The binder covered a β-strand and the neighbouring helices of the target, a phage-derived Gp49-like protein from Bacteroidota. This surface offered backbone groups for hydrogen bonding beside a patch of aliphatic and aromatic side chains.

Target sequence: MNESSDVRKVIIFGEHFWEFYNAQTPKIKERINWTIKLIKTVERVPTKYLKNITGTTLYEMRMISGTNIYRIFCFFDKGKLVVVLNGFQKKSQKTPKNEIKLAEKLQKQYYDEQN

Starting nanobody, numbered sequentially rather than by an antibody scheme: QVQLQESGGGLVQAGGSLRLSCAASGNISNIVLMGWYRQAPGKERELVASITSRGRTNYADSVKGRFTISRDNAKNTVYLQMNSLKPEDTAVYYCAATLLERRGRNTKELPPTTYWGQGTQVTVSS

Predicted structure:
Amino acid sequence: MNESSDVRKVIIFGEHFWEFYNAQTPKIKERINWTIKLIKTVERVPTKYLKNITGTTLYEMRMISGTNIYRIFCFFDKGKLVVVLNGFQKKSQKTPKNEIKLAEKLQKQYYDEQN
Amino acid sequence: QVQLQESGGGLVQAGGSLRLSCAASGNISNIVLMGWYRQAPGKERELVASITSRGRTNYADSVKGRFTISRDNAKNTVYLQMNSLKPEDTAVYYCAATLLERRGRNTKELPPTTYWGQGTQVTVSS
Repeated sequence: MNESSDVRKVIIFGEHFWEFYNAQTPKIKERINWTIKLIKTVERVPTKYLKNITGTTLYEMRMISGTNIYRIFCFFDKGKLVVVLNGFQKKSQKTPKNEIKLAEKLQKQYYDEQN
Repeated sequence: QVQLQESGGGLVQAGGSLRLSCAASGNISNIVLMGWYRQAPGKERELVASITSRGRTNYADSVKGRFTISRDNAKNTVYLQMNSLKPEDTAVYYCAATLLERRGRNTKELPPTTYWGQGTQVTVSS
């Protein structure tokens, strides 16, 4: 896929996502990279891969590898820029409240640094 | 592009030592992680050791206490000192470098890019 055909740019803010990413096996890293490429290149990303967290401006990237479920929180900054915040392995059907709170804190920090 | 040149593999008796080297060249300023992986026949490639640009190390449980990863920033080279080698350490060892392109002070572009060396054989005989 030619990078000039991308419809979005995807960036990390801070260190939380990198620490999560670096701890993953090569197989999981490949899955994360594939999902990011999908978000960068596909105009309408299916909700299987990227879904709004109801009642927030946050989105979750959604990935499965075997029986393991992973979530990565991000948000859109001015349309075509996706800002990735944190990630975790999901252990239950419910998203942990502490991970949402962390994502909201990081989002605020991102905007504060734009000043 | 990043190019990785591995060296130092070979045949060694159990209990012996070997030192692998991996020199990185090309567009190396964005490297955030270097490491060693290994793959034995019929098995998946597994992490052996890694070191971040800031010096933080990580090791597979099977090599802790026996292997040491280090880096020489001036030469853009990482080393894997392998002591107390066992036959189960026999594998092709691959150097890997992971890059994150810096976008701003606290932002970097995704996804990371990983470059691999061609691999060097380590064989441990009993």

The nanobody's CDR3 ran along target residues V10 to G14 and, together with CDR1, reached the helix carrying target W18, Y21 and N22. All structures and binding changes were computer predictions, not measurements.

## Mutant 1: N106L

N106L in CDR3 sent computed binding sharply down. The asparagine had rested against target F13 and formed a backbone hydrogen bond with target G14. Leucine could in principle keep both contacts, but the mutant could not be docked reliably, leaving the cause unclear.

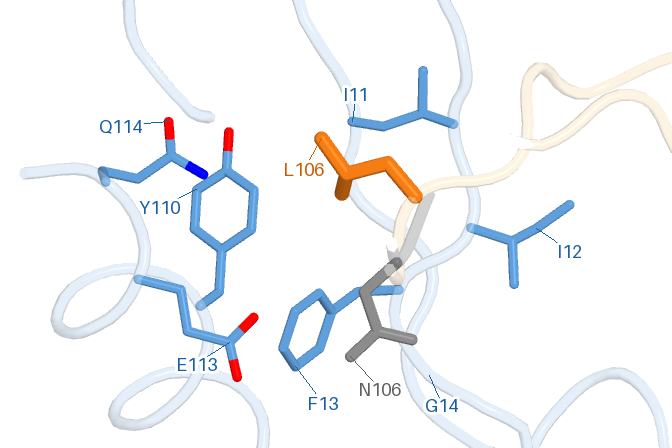
N106L near target F13 and G14, with the old side chain gray, the new one orange and target residues blue. These views use one predicted model apiece and draw its polar contacts as dashes; the discussion ignores those that don't recur across predictions.

## Mutant 2: T98I/L100G/L110F

The CDR3 mutant T98I/L100G/L110F came out far behind the starting design in the prediction. Binder T98 and L100 had touched target W18, while binder L110 lay among target V10, I12, F17 and I36. No dependable complex emerged. Glycine may have removed useful hydrophobic contact, but the three effects could not be separated.

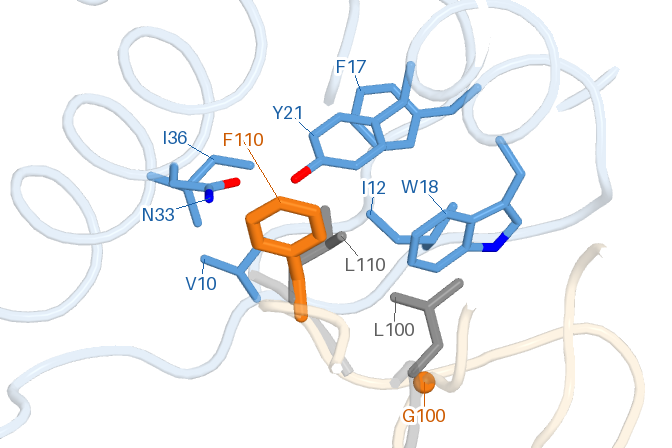
L110F and L100G with target V10, I12, W18 and I36.

## Mutant 3: L100Q

With L100Q alone, computed binding fell steeply. The leucine had bridged target I12 and W18, and the mutant's position on the target was uncertain. A polar amide probably suited this hydrophobic patch poorly.

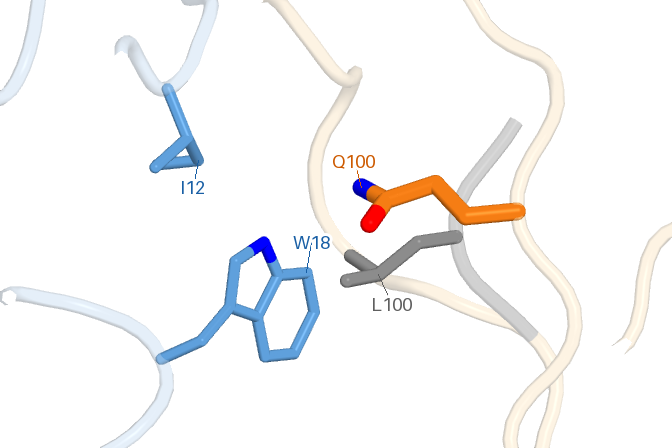
L100Q beside target I12 and W18.

## Mutant 4: L33A

L33A in CDR1 raised computed binding and became the best design so far. Leucine had touched target N22, whereas alanine met target W18. Binder K108 gained contact with target I12 and a salt bridge to target E15, while binder L100 lost contact with target I12. The smaller side chain may have let the loops settle differently around the helix.

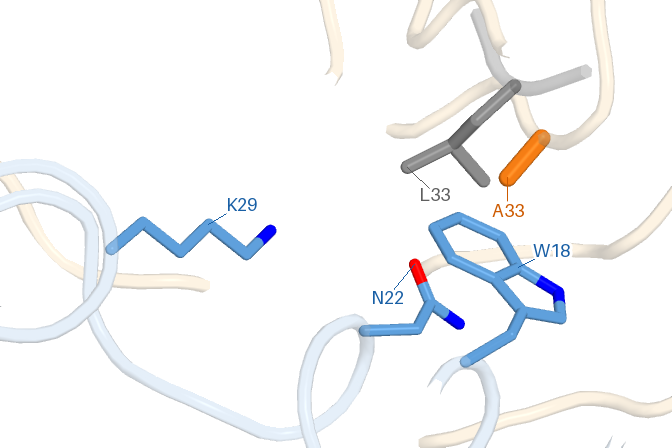
L33A with target W18, N22 and K29.

## Mutant 5: V32A/N106D/T107I

V32A/N106D/T107I left computed binding about level with the L33A design and was not kept. In CDR1, alanine preserved the contact with target W18 and added a backbone hydrogen bond to it. Aspartate lost the contacts with target F13 and G14, and isoleucine held target I11 but not F13. Gains elsewhere, including at target A23, may have offset these losses. Binder N106 was evidently replaceable in this combination.

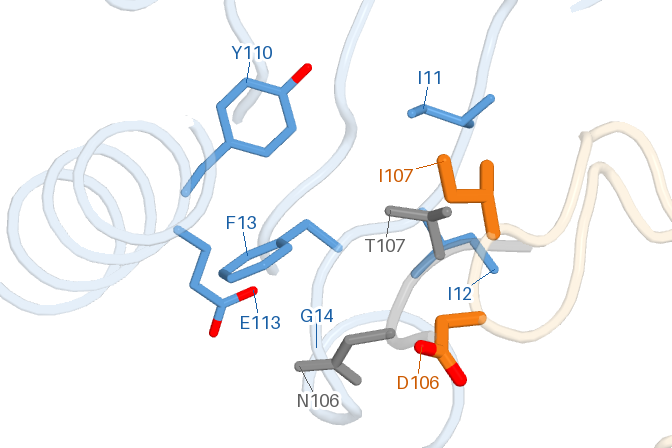
T107I and N106D near target I11, F13 and G14.

## Mutant 6: R103N/T107S/L110K

Computed binding went far down with R103N/T107S/L110K, and no reliable complex was modelled. Binder R103 and T107 had both touched target I11. Placing lysine in the hydrophobic site of binder L110 plausibly cost more than was gained by removing the arginine's positive charge from beside target K9, although neither effect was isolated.

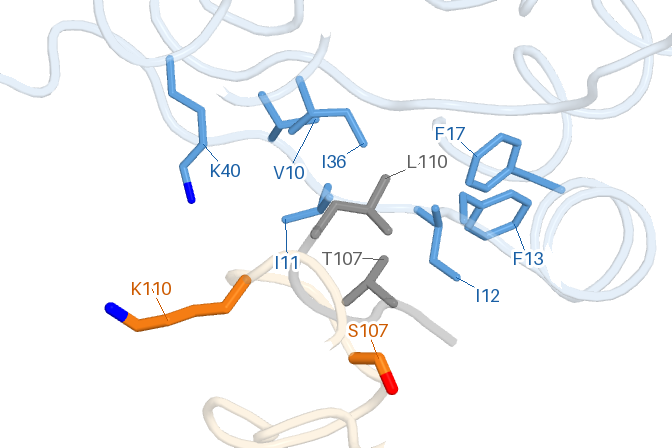
L110K and T107S, laid onto the earlier design's pose, with target V10, I11, I12 and I36.

## Mutant 7: P112I

P112I in CDR3 finished far behind the best design so far in the prediction. Proline had leaned against target Y21, and the mutant had no trustworthy placement. Isoleucine is also hydrophobic, so the loss may have reflected a need for proline's rigidity in this particular version of the loop.

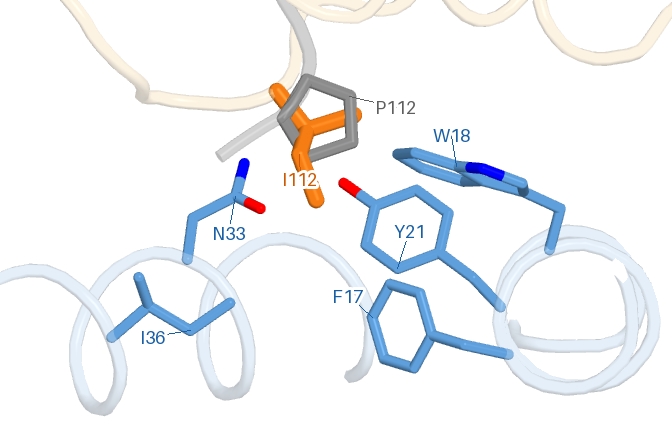
P112I among target F17, W18 and Y21.

## Mutant 8: L100I/P111V/P112Y

L100I/P111V/P112Y produced a large drop in computed binding. The leucine had touched target W18, and the two prolines had covered target N33, I36 and Y21. Changing side-chain shapes while removing both prolines may have disturbed CDR3, but the modelled complex was too uncertain to tell.

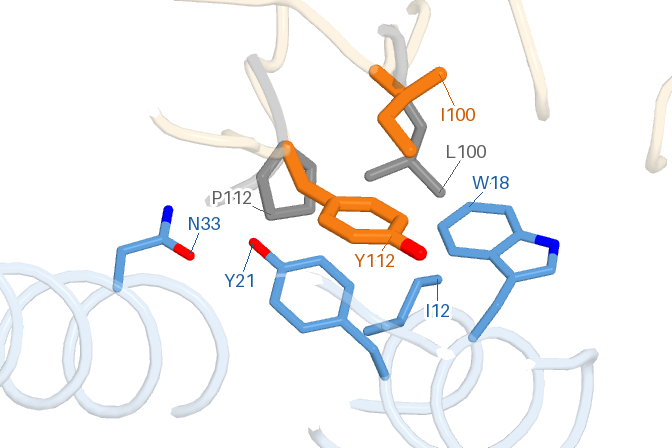
P112Y and L100I, laid onto the earlier design's pose, near target I12, W18 and Y21.

## Mutant 9: R54S/T107G/K108Y

The prediction put R54S/T107G/K108Y far behind. Binder R54 in CDR2 and K108 in CDR3 had each formed a salt bridge with target E15, and these gave way to a hydrogen bond from serine. Glycine only grazed the strand where threonine had met target I11 and F13. Tyrosine kept just the backbone bond to target I12. Lost charge pairing and looser packing could both have contributed.

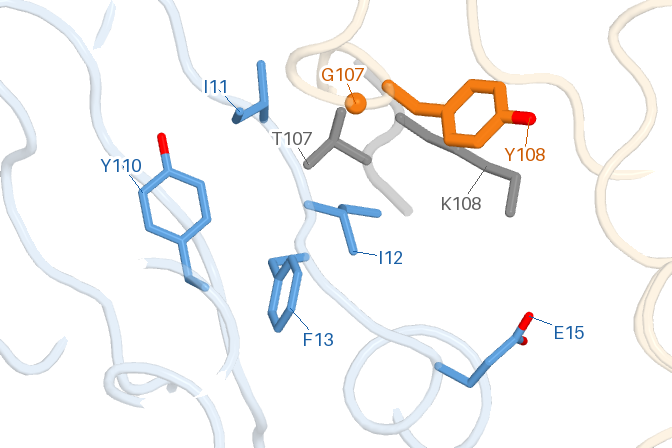
K108Y and T107G with target I11, I12, F13 and E15.

## Mutant 10: L99E/K108Y/P112I

L99E/K108Y/P112I came out ahead in the prediction, and all three replacements joined L33A in the best design so far. Tyrosine gave up lysine's salt bridge but kept the contacts with target I12 and reached target W18. Isoleucine touched target I12, F17, W18 and Y21, where proline had met only the last. Binder position 99 made no stable contact before or after.

Broader hydrophobic coverage may explain the gain. However, P112I had lowered computed binding on its own, so its effect depended on the accompanying replacements.

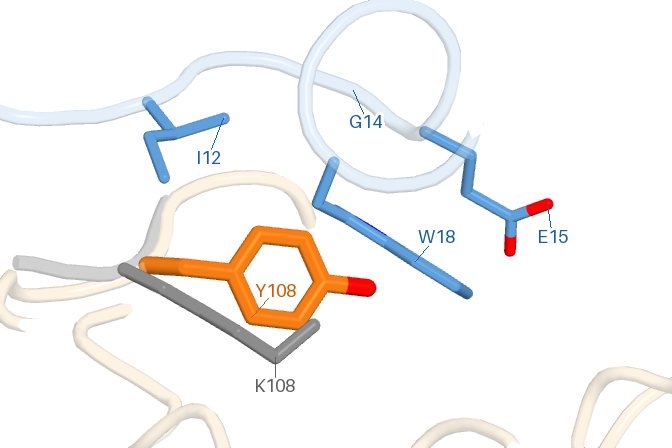
K108Y beside target I12, E15 and W18.

## Mutant 11: V32S/R54F/Y108R

V32S/R54F/Y108R lowered computed binding greatly and left the docking unresolved. Valine and tyrosine had both touched target W18, and binder R54 had paired with target E15. More polar groups beside the tryptophan and the missing salt bridge were both plausible causes.

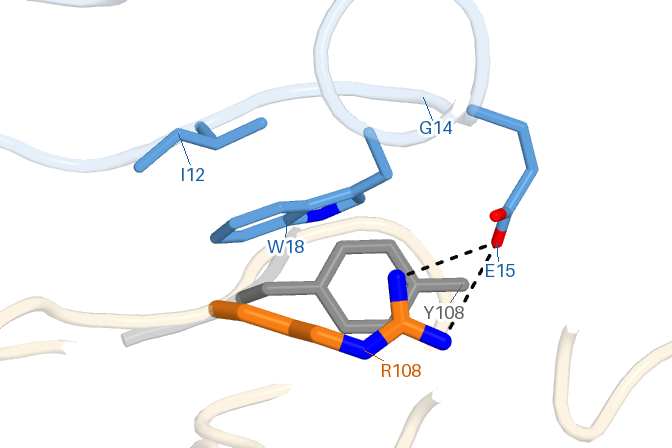
Y108R near target I12, E15 and W18.

## Mutant 12: N58T/E101R/Y108F

Computed binding went up with N58T/E101R/Y108F, making it the best design so far. Phenylalanine, which lacks tyrosine's hydroxyl, retained the packing and backbone bond with target I12 but left target W18, which binder A33 touched again. Neither the threonine in CDR2 nor the arginine in CDR3 made a lasting contact. The contacts did not clearly explain the gain.

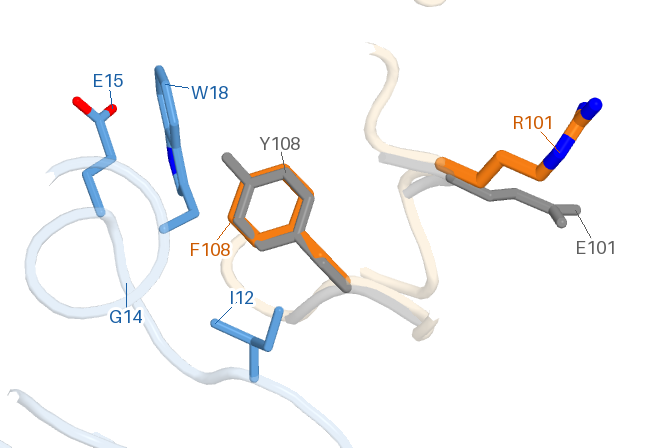
Y108F and E101R with target I12, G14, E15 and W18.

## Mutant 13: R54G/L100F/N106P

R54G/L100F/N106P fell far behind in the prediction, with no credible bound arrangement. The original residues had engaged target E15, W18, F13 and G14. Glycine removed a charge, phenylalanine added bulk and proline restricted a hydrogen-bonded stretch of backbone, any of which could have mattered.

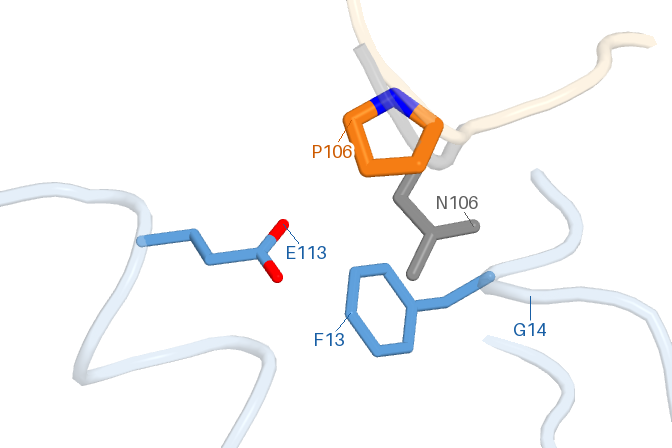
N106P beside target F13, G14 and E113.

## Mutant 14: N106D/F108P/E109Y

After N106D/F108P/E109Y, computed binding dropped sharply and the complex was poorly defined. Binder N106 and F108 had made backbone bonds to target G14 and I12, and binder E109 had formed a salt bridge with target K9. Tyrosine removed that charge, while proline, lacking a backbone NH, may have broken the strand pairing.

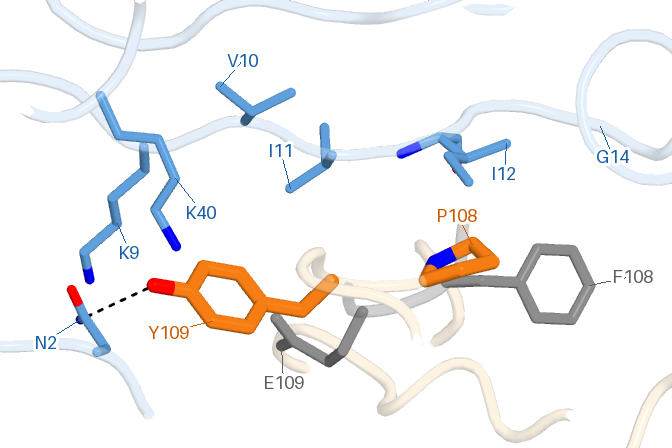
F108P and E109Y with target K9, I11, I12 and K40.

## Mutant 15: R54K

R54K made little difference to computed binding and was not carried forward. Lysine preserved the salt bridge to target E15, suggesting that either positive side chain could serve here.

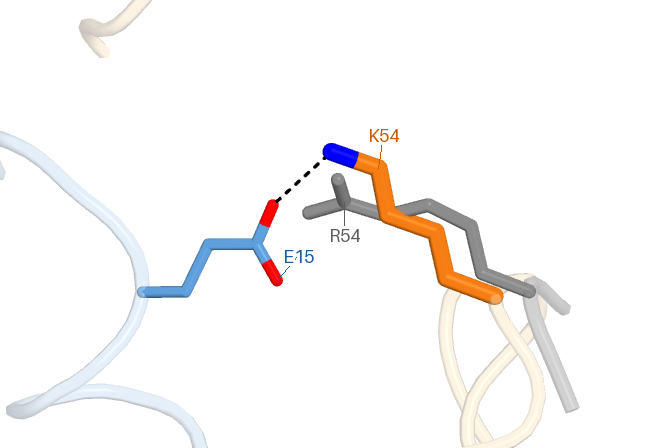
R54K beside target E15.

## Mutant 16: L110F

L110F came out about even in the prediction and was not retained. Phenylalanine kept leucine's contacts with target V10, I12 and I36 and added target I11, F17 and V84. The site thus accepted a larger hydrophobic group without evident benefit, suggesting that this replacement was not the main problem in mutant 2, although the background differed.

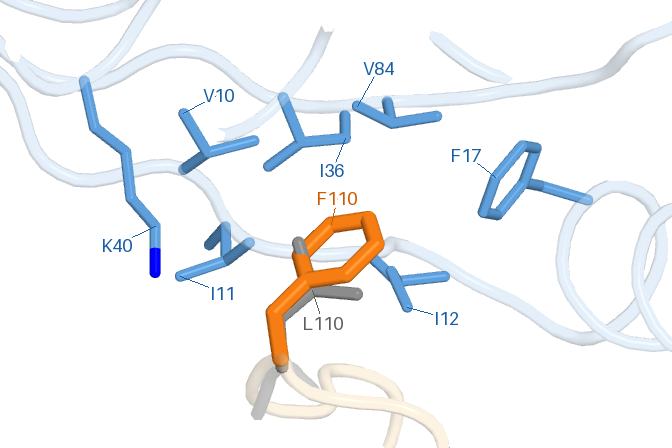
L110F among target V10, I12, F17, I36 and V84.

## The best design and the target's preferences

Mutant 12 was the best overall. It carried L33A/N58T/L99E/E101R/K108F/P112I and came out far ahead of the starting design in the prediction, with a confidently modelled interface.

Final sequence: QVQLQESGGGLVQAGGSLRLSCAASGNISNIVAMGWYRQAPGKERELVASITSRGRTTYADSVKGRFTISRDNAKNTVYLQMNSLKPEDTAVYYCAATELRRRGRNTFELPITTYWGQGTQVTVSS

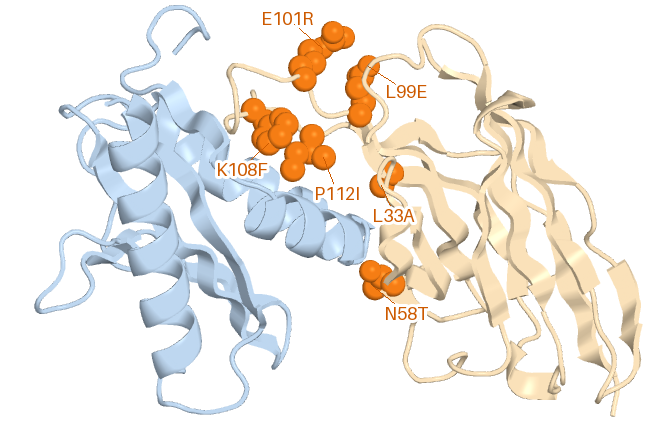
The final complex, with the target pale blue, the binder pale orange and side chains that differ from the start as orange spheres.

The predictions favored a CDR3 that paired its backbone with target G14 and I12 through binder positions 106 and 108, and covered the adjacent surface with hydrophobic side chains. In the binder, this meant leucine at 100, an aromatic residue at 108 together with isoleucine at 112, and leucine or phenylalanine at 110. Small binder A33 suited target W18, and binder T107 covered target I11 and F13. Around this core, a positive residue at binder position 54 complemented target E15, while binder R56 and E109 paired with target E19 and K9.

The predictions disfavored leucine at binder position 106, P112I on its own, and every mutant that replaced binder L100, although only glutamine was tested there singly. Lysine at 110, proline at 108 and loss of the positive charge at 54 also appeared worth avoiding in the binder, but that evidence came only from combined replacements.